Shaping a minibinder against a transport-associated OB domain

Our target is a transport-associated OB type 1 domain-containing protein from Chloroflexota, possibly just one domain of it: MADRVAVIQDGRVEQVAGPEEMLFYPESERVADFIGAPNILDCDYCRDLGQGIVELGCRGLKLTVPHEGGPVKKVAILPRHIYISETRPPGLIVNGFEGIVTDIRPSGNTVKIWMDVGGHNLMAEIPSYIFEEMDLAVGRQVFLILRMRRIRCYESAR

Our starting design is a 64-residue minibinder: SREELEELLEILKNNPDLSIEEIISIARRMVEIAKGDPELLKELFEQLEENGLYDVKEIVEVMQ

Here is the predicted structure of the unmutated complex.
Amino acid sequence: MADRVAVIQDGRVEQVAGPEEMLFYPESERVADFIGAPNILDCDYCRDLGQGIVELGCRGLKLTVPHEGGPVKKVAILPRHIYISETRPPGLIVNGFEGIVTDIRPSGNTVKIWMDVGGHNLMAEIPSYIFEEMDLAVGRQVFLILRMRRIRCYESAR
Amino acid sequence: SREELEELLEILKNNPDLSIEEIISIARRMVEIAKGDPELLKELFEQLEENGLYDVKEIVEVMQ
């Protein structure tokens, strides 16, 4: 049974939609902030690597994820699941990317960090105490890791 | 054998620039060596985790 979700703020209905429509197409920044919208990447290809592993192409970014079934059309990555470091950590990294910090905003006991990653605008959210141990500023280069198990795949655009 | 698994682990630890195809090939070999030996499989997962090889651990889990 498909349910509908309503976002209500300040005594007004901001949006009413099905769950996937709300996730992918929040009508306003207020709605997106309220639902804690994930980073959404559109995939232009899905290549089978065998053994239940696929490569996803998302406007120049290549992601490796476990997936069986039809072609992946979108991925969702929660801000709190993006690992950021000032430099590339040692060792083997599957989904690692360089990015440039574009904005930093404190939000309660966390900090929201926006980054340009190969032309994509991604946002990560880290605890304030972790942020305070880093030397991040707008314009700084950072390294991101997107763990395979934290990338949620969708075969439907809608 | 345990010795072969240790050699494969060293390859993963010492070669941060392996392609995904190479990683998948190594993971498949690790699964082949450890299948039928629950203690060895447990040790493999422990070693992958202790060495920060979390995505390799995920790949191995998918394969078995």

The site on the target takes in strand residues Arg47, Leu49, Ile53, Thr64 and Pro66, loop residues Gln51, Gly52, Leu92, Ile93, Val94 and Arg147, and helical Met148 and Arg149. The binder meets it mainly with helices 2 and 4. All structures and binding outcomes here come from computation, not experiment. Mutations are always in the binder, and each candidate is built on and compared with the best design so far, the incumbent.

We begin with p.Glu3His + p.Gly52Asn + p.Asp55Ser + p.Val62Ile. Binder positions 3 and 52 make no steady contact. In helix 4, Asp55 pairs with the target's Arg147 and touches Val94 and Met148, while Val62 rests on the target's Gly52. The modelled interface improves, making this the incumbent. Ser55 trades the salt bridge for a hydrogen bond to Val94's backbone, and Ile62 reaches Ile53, Pro66, Met148 and Arg149. The binder's Leu12 and Leu18 also settle against Leu92. Fuller nonpolar packing is a plausible cause, though no mutation is isolated.

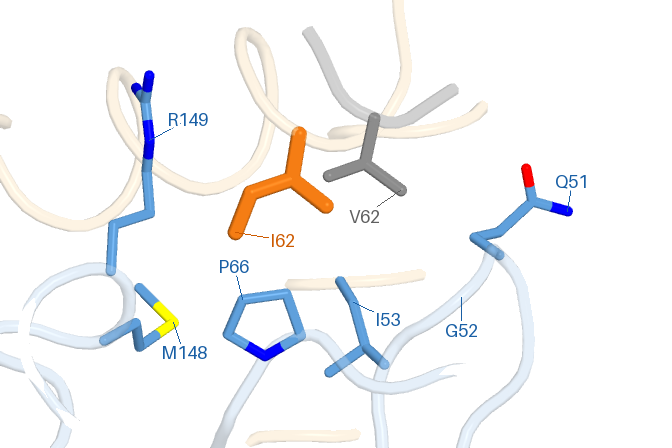
Here is p.Val62Ile, with the old side chain gray, the new one orange, and target residues including Ile53, Pro66, Met148 and Arg149 blue. These views use one predicted model apiece and draw its polar contacts as dashes; the text follows the consensus of the predictions, so the two can differ.

Next comes p.Glu46Arg + p.Met63Ile. Glu46, in helix 3, has no steady partner, and Met63, in helix 4, lies against the target's Gln51. The pair is predicted to boost binding and is carried forward. Arg46 stays off the target and Ile63 keeps Gln51, so the contacts leave the gain unexplained.

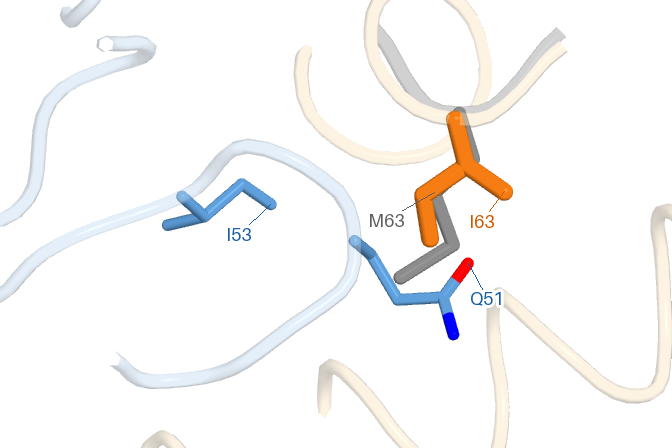
The mutation p.Met63Ile appears beside the target's Gln51 and Ile53.

Now take p.Leu12Tyr + p.Glu21Asp + p.Ile59Trp. Leu12, in helix 1, touches the target's Leu92; Glu21, in helix 2, meets Arg47 and Leu49; Ile59, in helix 4, leans on Met148. The modelled interface deteriorates sharply, and the incumbent stays. No reliable pose emerges, perhaps because bulky rings do not fit where aliphatic side chains sat.

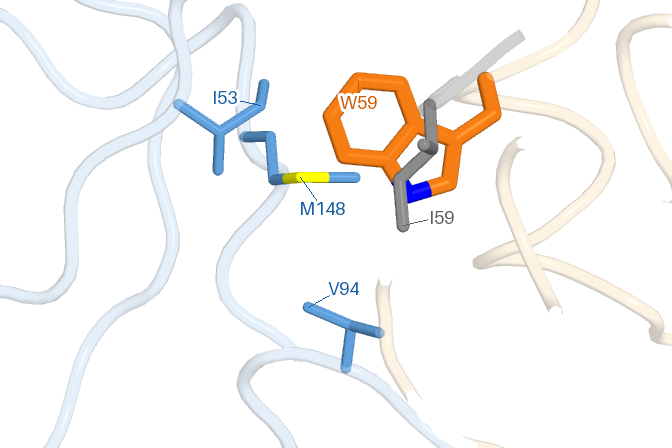
We see p.Ile59Trp with the target's Ile53, Val94 and Met148.

Consider p.His3Glu + p.Ile20Val. His3 makes no steady contact, whereas Ile20, in helix 2, covers the target's Leu49, Thr64 and Val94. Predicted binding is essentially unchanged, so neither mutation is kept. Valine holds Thr64 and Val94 but lets go of Leu49, suggesting that this contact is dispensable from position 20.

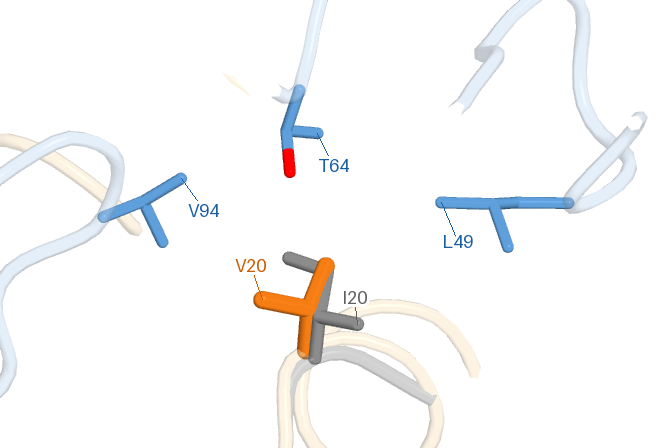
The target's Leu49, Thr64 and Val94 surround p.Ile20Val.

Within helix 2, we try p.Ile20Thr + p.Ile23Met + p.Arg28Ala. Ile20 sits as before, Ile23 touches the target's Leu92, and Arg28 lies along Gln51. With these, the modelled interface improves and we have a new incumbent. Thr20 keeps Thr64 and Val94, Met23 spans Leu92 and Val94, and Ala28 still meets Gln51. The binder's Glu58 also gains packing against Arg149. Methionine's flexible reach may help, but the credit belongs to the set.

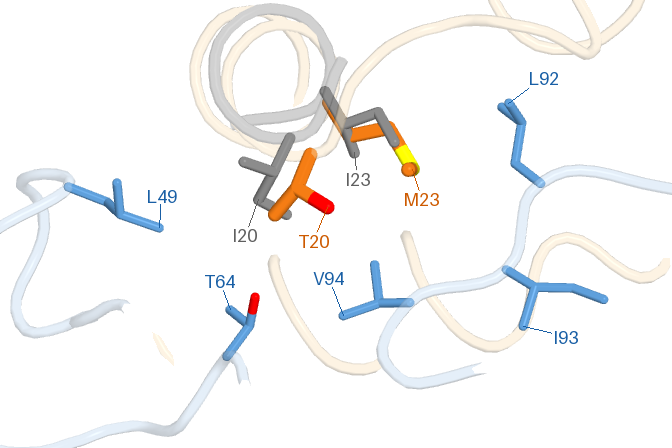
This view shows p.Ile20Thr + p.Ile23Met near the target's Thr64, Leu92 and Val94.

The next candidate is p.Thr20Ile + p.Glu21Asp + p.Ile24Leu + p.Ile62Val. Thr20 touches the target's Thr64 and Val94, and Glu21 meets Arg47 and Leu49. Ile24 covers Leu49, Gln51 and Ile53, while Ile62 fills the patch around Pro66. The combination is predicted to diminish binding and is dropped. Ile20 regains Leu49, but Asp21 keeps only the salt bridge, Leu24 loses Ile53, and Val62 loses Pro66 and Met148. The binder's Glu58 also releases Arg149. Thinner packing probably outweighs the recovered contact.

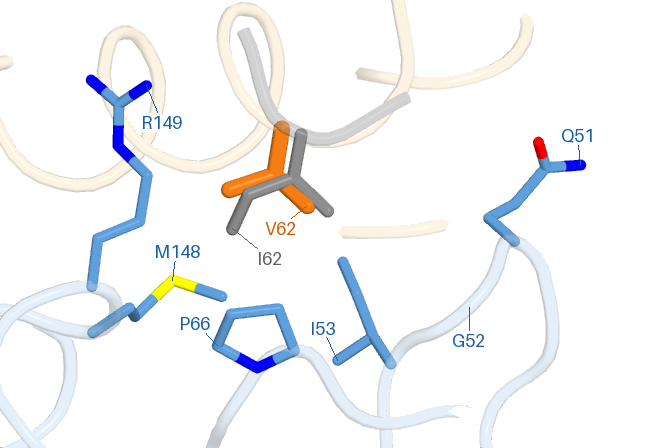
Around p.Ile62Val are the target's Ile53, Pro66, Met148 and Arg149.

Turning to the binder's loops, we have p.Asn15Phe + p.Leu18Phe + p.Leu53Trp. Leu18 rests on the target's Leu92, which Asn15 and Leu53 only graze. The modelled interface deteriorates, and we discard the set. Trp53 and the binder's Val56 now engage Leu92, but Phe15 finds no steady partner, Phe18 only brushes it, and the binder's Leu12 loses it. The rings may displace better-fitting leucine contacts.

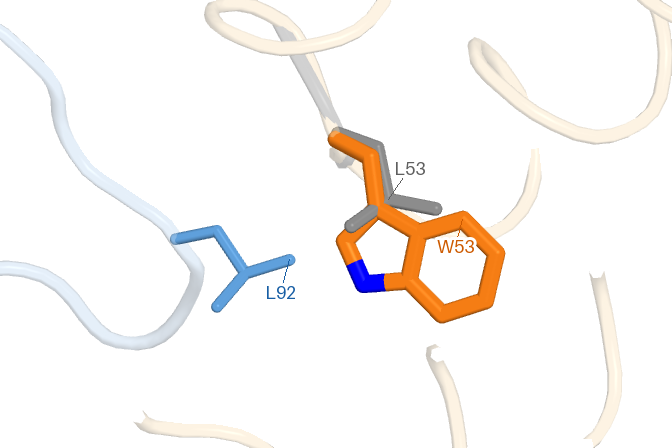
The mutation p.Leu53Trp is drawn with the target's Leu92.

What about p.Ile24Asn + p.Glu58Leu + p.Glu61Gln + p.Ile63Arg? Ile24 covers the target's Leu49, Gln51 and Ile53, and Ile63 touches Gln51. In helix 4, Glu58 lies along Arg147, Met148 and Arg149, hydrogen-bonding to the backbone of the latter two, and Glu61 forms a salt bridge with Arg149. This candidate is predicted to diminish binding greatly and is rejected. It has no dependable pose, plausibly because it removes acids facing arginines and puts a polar amide against nonpolar residues.

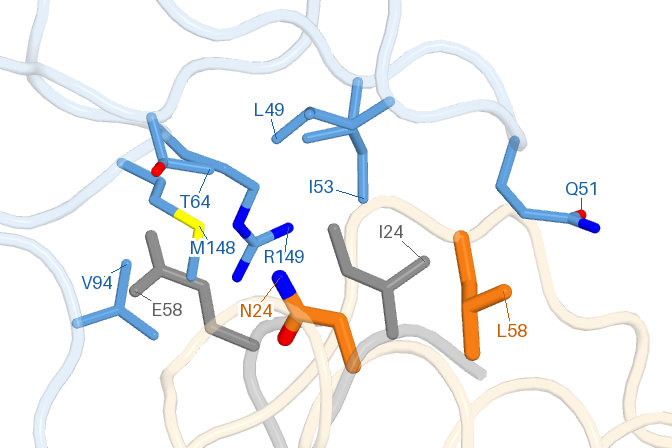
Laid onto the incumbent's pose, p.Glu58Leu + p.Ile24Asn appear with the target's Leu49, Ile53, Met148 and Arg149.

Back in helix 2, we test p.Glu21Phe + p.Met23Phe. Glu21 engages the target's Arg47 and Leu49, and Met23 bridges Leu92 and Val94. The modelled interface deteriorates badly, leaving the incumbent in place. Phe21 retains only Leu49, and Phe23 only Leu92. The binder's Leu18 loses Leu92, and Glu58 and Glu61 lose their polar bonds to Arg149, so rigid rings may shift the whole binder.

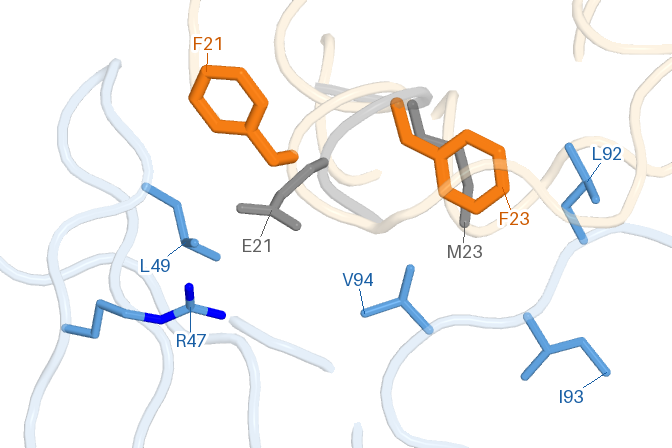
Here p.Glu21Phe + p.Met23Phe face the target's Arg47, Leu49, Leu92 and Val94.

Now for p.Leu12Met + p.Ser55Asn. Leu12 touches the target's Leu92, while Ser55 nestles against Ile93 and Val94, bonding to Val94's backbone. The changes are predicted to diminish binding and are not adopted. Packing partners stay the same, but Asn55 bonds to the backbone of Leu92 instead. Serine's short hydroxyl may suit this loop better, although Met12 could also contribute.

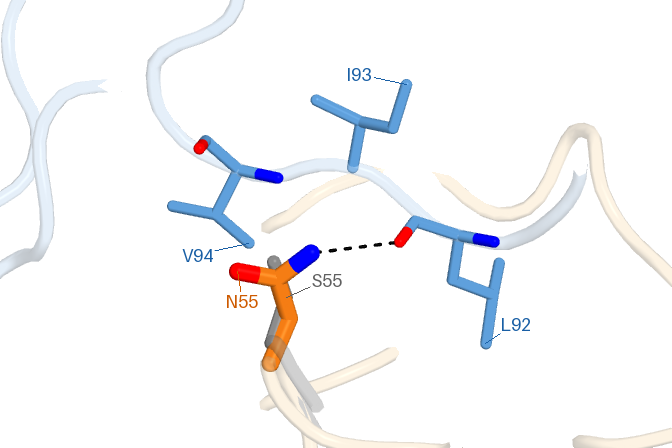
The target's Leu92, Ile93 and Val94 frame p.Ser55Asn.

Another pairing is p.Leu18Asn + p.Ala28Gln. The binder's loop residue Leu18 contacts the target's Leu92, and Ala28 sits against Gln51. Here the modelled interface deteriorates severely, and the pair is set aside. Without a trustworthy pose, we can only suspect that asparagine is too polar a partner for Leu92, or that glutamine fits poorly at 28.

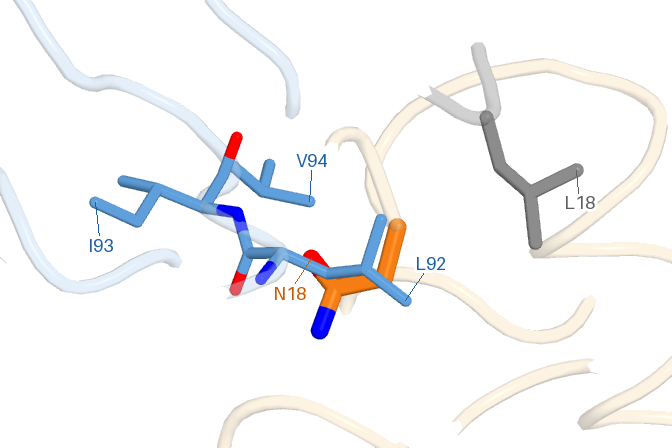
Overlaid on the incumbent's pose, p.Leu18Asn is shown with the target's Leu92, Ile93 and Val94.

We move to p.Leu18Met + p.Glu21Lys + p.Ile59Met. The old residues touch the target's Leu92, Arg47 with Leu49, and Met148, respectively. The modelled interface holds about level, and the incumbent remains. Met18 only skims Leu92, Met59 keeps Met148, and Lys21 grazes Leu49 with no salt bridge. Since even a charge reversal is tolerated, the bridge to Arg47 seems inessential.

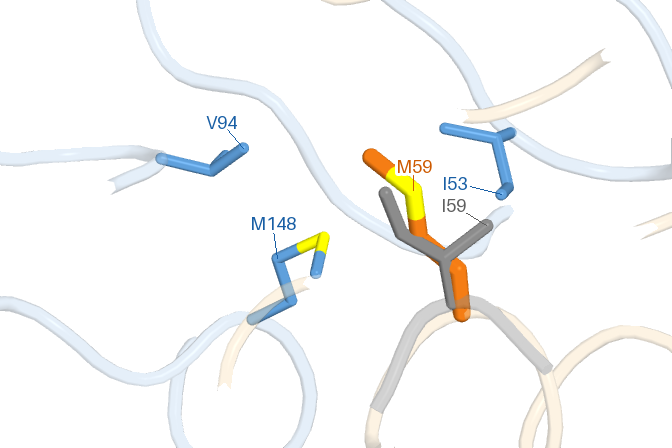
This close-up places p.Ile59Met among the target's Ile53, Val94 and Met148.

Then there is p.Asp17Gly + p.Leu18Met, in the loop before helix 2. Asp17 skims the target's Leu92, and Leu18 presses on it. Predicted binding hardly moves, so we keep the incumbent. Gly17 still skims Leu92 and Met18 takes over the packing, suggesting that a flexible nonpolar chain can stand in for leucine.

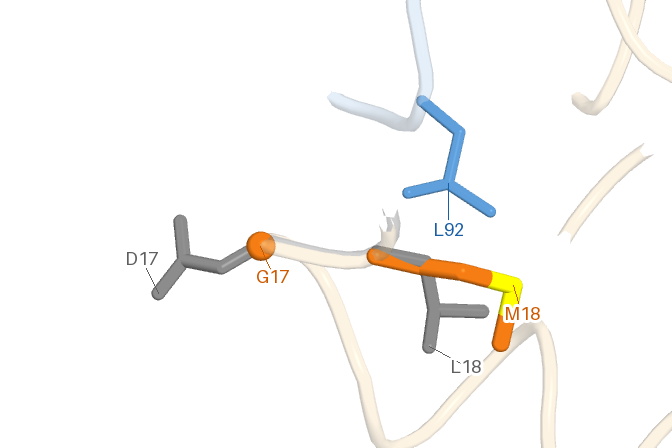
The pair p.Leu18Met + p.Asp17Gly appears next to the target's Leu92.

In helix 4, consider p.Ser55Gly + p.Glu58Arg + p.Ile63Pro. Ser55 bonds to the target's Val94, Glu58 grips Arg147 through Arg149, and Ile63 touches Gln51. The trio is predicted to diminish binding drastically and goes no further. The pose is unresolved. Glycine and proline can destabilize a helix, and Arg58 would bring positive charge toward the target's arginines.

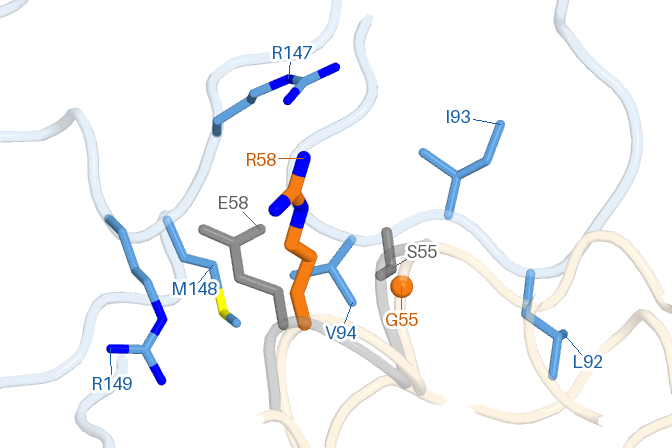
We see p.Ser55Gly + p.Glu58Arg with the target's Val94, Arg147, Met148 and Arg149.

Take p.Ser55Arg + p.Glu58Arg, which replaces the same hydrogen-bonding partners of the target's Val94, Met148 and Arg149. The modelled interface deteriorates steeply, and the incumbent stands. Again no credible pose appears. With no glycine or proline introduced, crowding and charge repulsion are the likelier explanations.

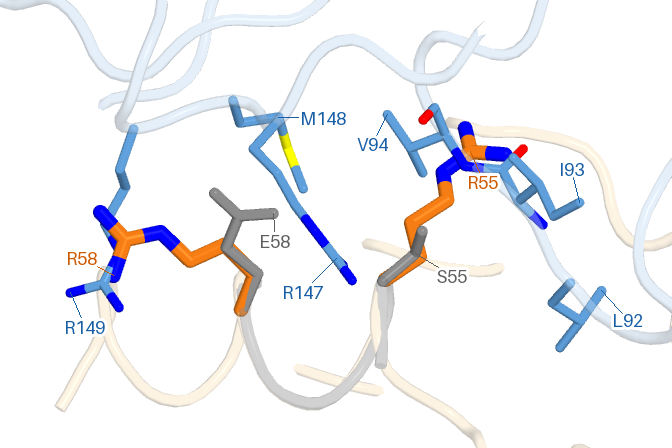
Set onto the incumbent's pose, p.Glu58Arg + p.Ser55Arg are drawn with the target's Val94, Arg147 and Arg149.

Now we try p.Leu53Ile + p.Val56Ile + p.Glu58Gly + p.Ile62Val. The binder's Leu53 and Val56 lightly brush the target's Leu92, Glu58 holds Arg147 through Arg149, and Ile62 contacts Ile53, Pro66, Met148 and Arg149. This set is predicted to diminish binding by a wide margin and is rejected. Ile56 packs against Leu92 and Ser55 gains a bond to its backbone, but Gly58 makes no steady contact and Val62 loses Met148. Gains at Leu92 apparently cannot offset those losses.

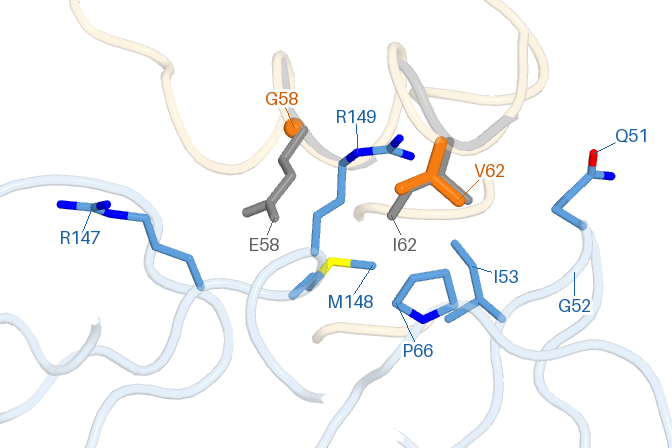
The mutations p.Ile62Val + p.Glu58Gly are shown with the target's Ile53, Pro66, Met148 and Arg149.

The best design is therefore the one completed by p.Ile20Thr + p.Ile23Met + p.Arg28Ala, which also carries p.Glu3His + p.Gly52Asn + p.Asp55Ser + p.Val62Ile and p.Glu46Arg + p.Met63Ile. Its interface is confidently modelled, and it is predicted to bind far better than the start.

Its sequence is: SRHELEELLEILKNNPDLSTEEMISIAARMVEIAKGDPELLKELFRQLEENNLYSVKEIVEIIQ

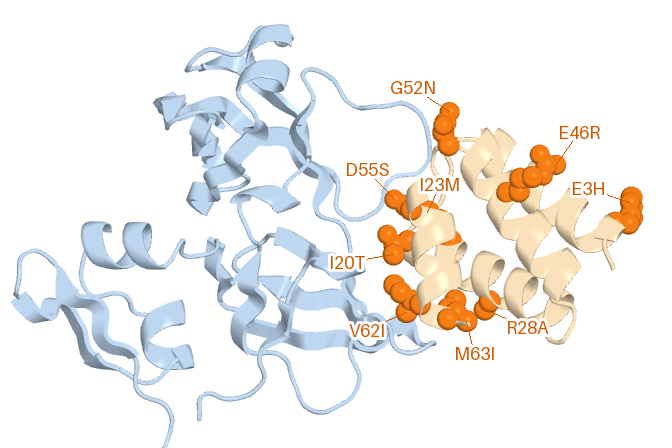
The final complex shows the target in pale blue and the binder in pale orange, with side chains that differ from the start as orange spheres.

So what does this target want? Remembering that mutations were tested in groups, the predictions favor non-aromatic, nonpolar side chains at binder positions 12, 18 and 23 around the target's Leu92 and Val94, with a compact residue at 20. They favor isoleucine at 24 against Leu49 and Ile53, isoleucine or methionine at 59 against Met148, and isoleucine at 62 reaching Pro66 and Met148. Ala28 and Ile63 flank Gln51.

On the polar side, they favor Ser55 bonded to Val94's backbone, and Glu58 and Glu61 facing Arg149; every candidate that replaces Glu58 fares far worse. The salt bridge to Arg47 looks optional. The things to avoid, by these predictions, are aromatic rings at the snug nonpolar positions, asparagine at 18 or 24, and arginine or glycine at 55 or 58.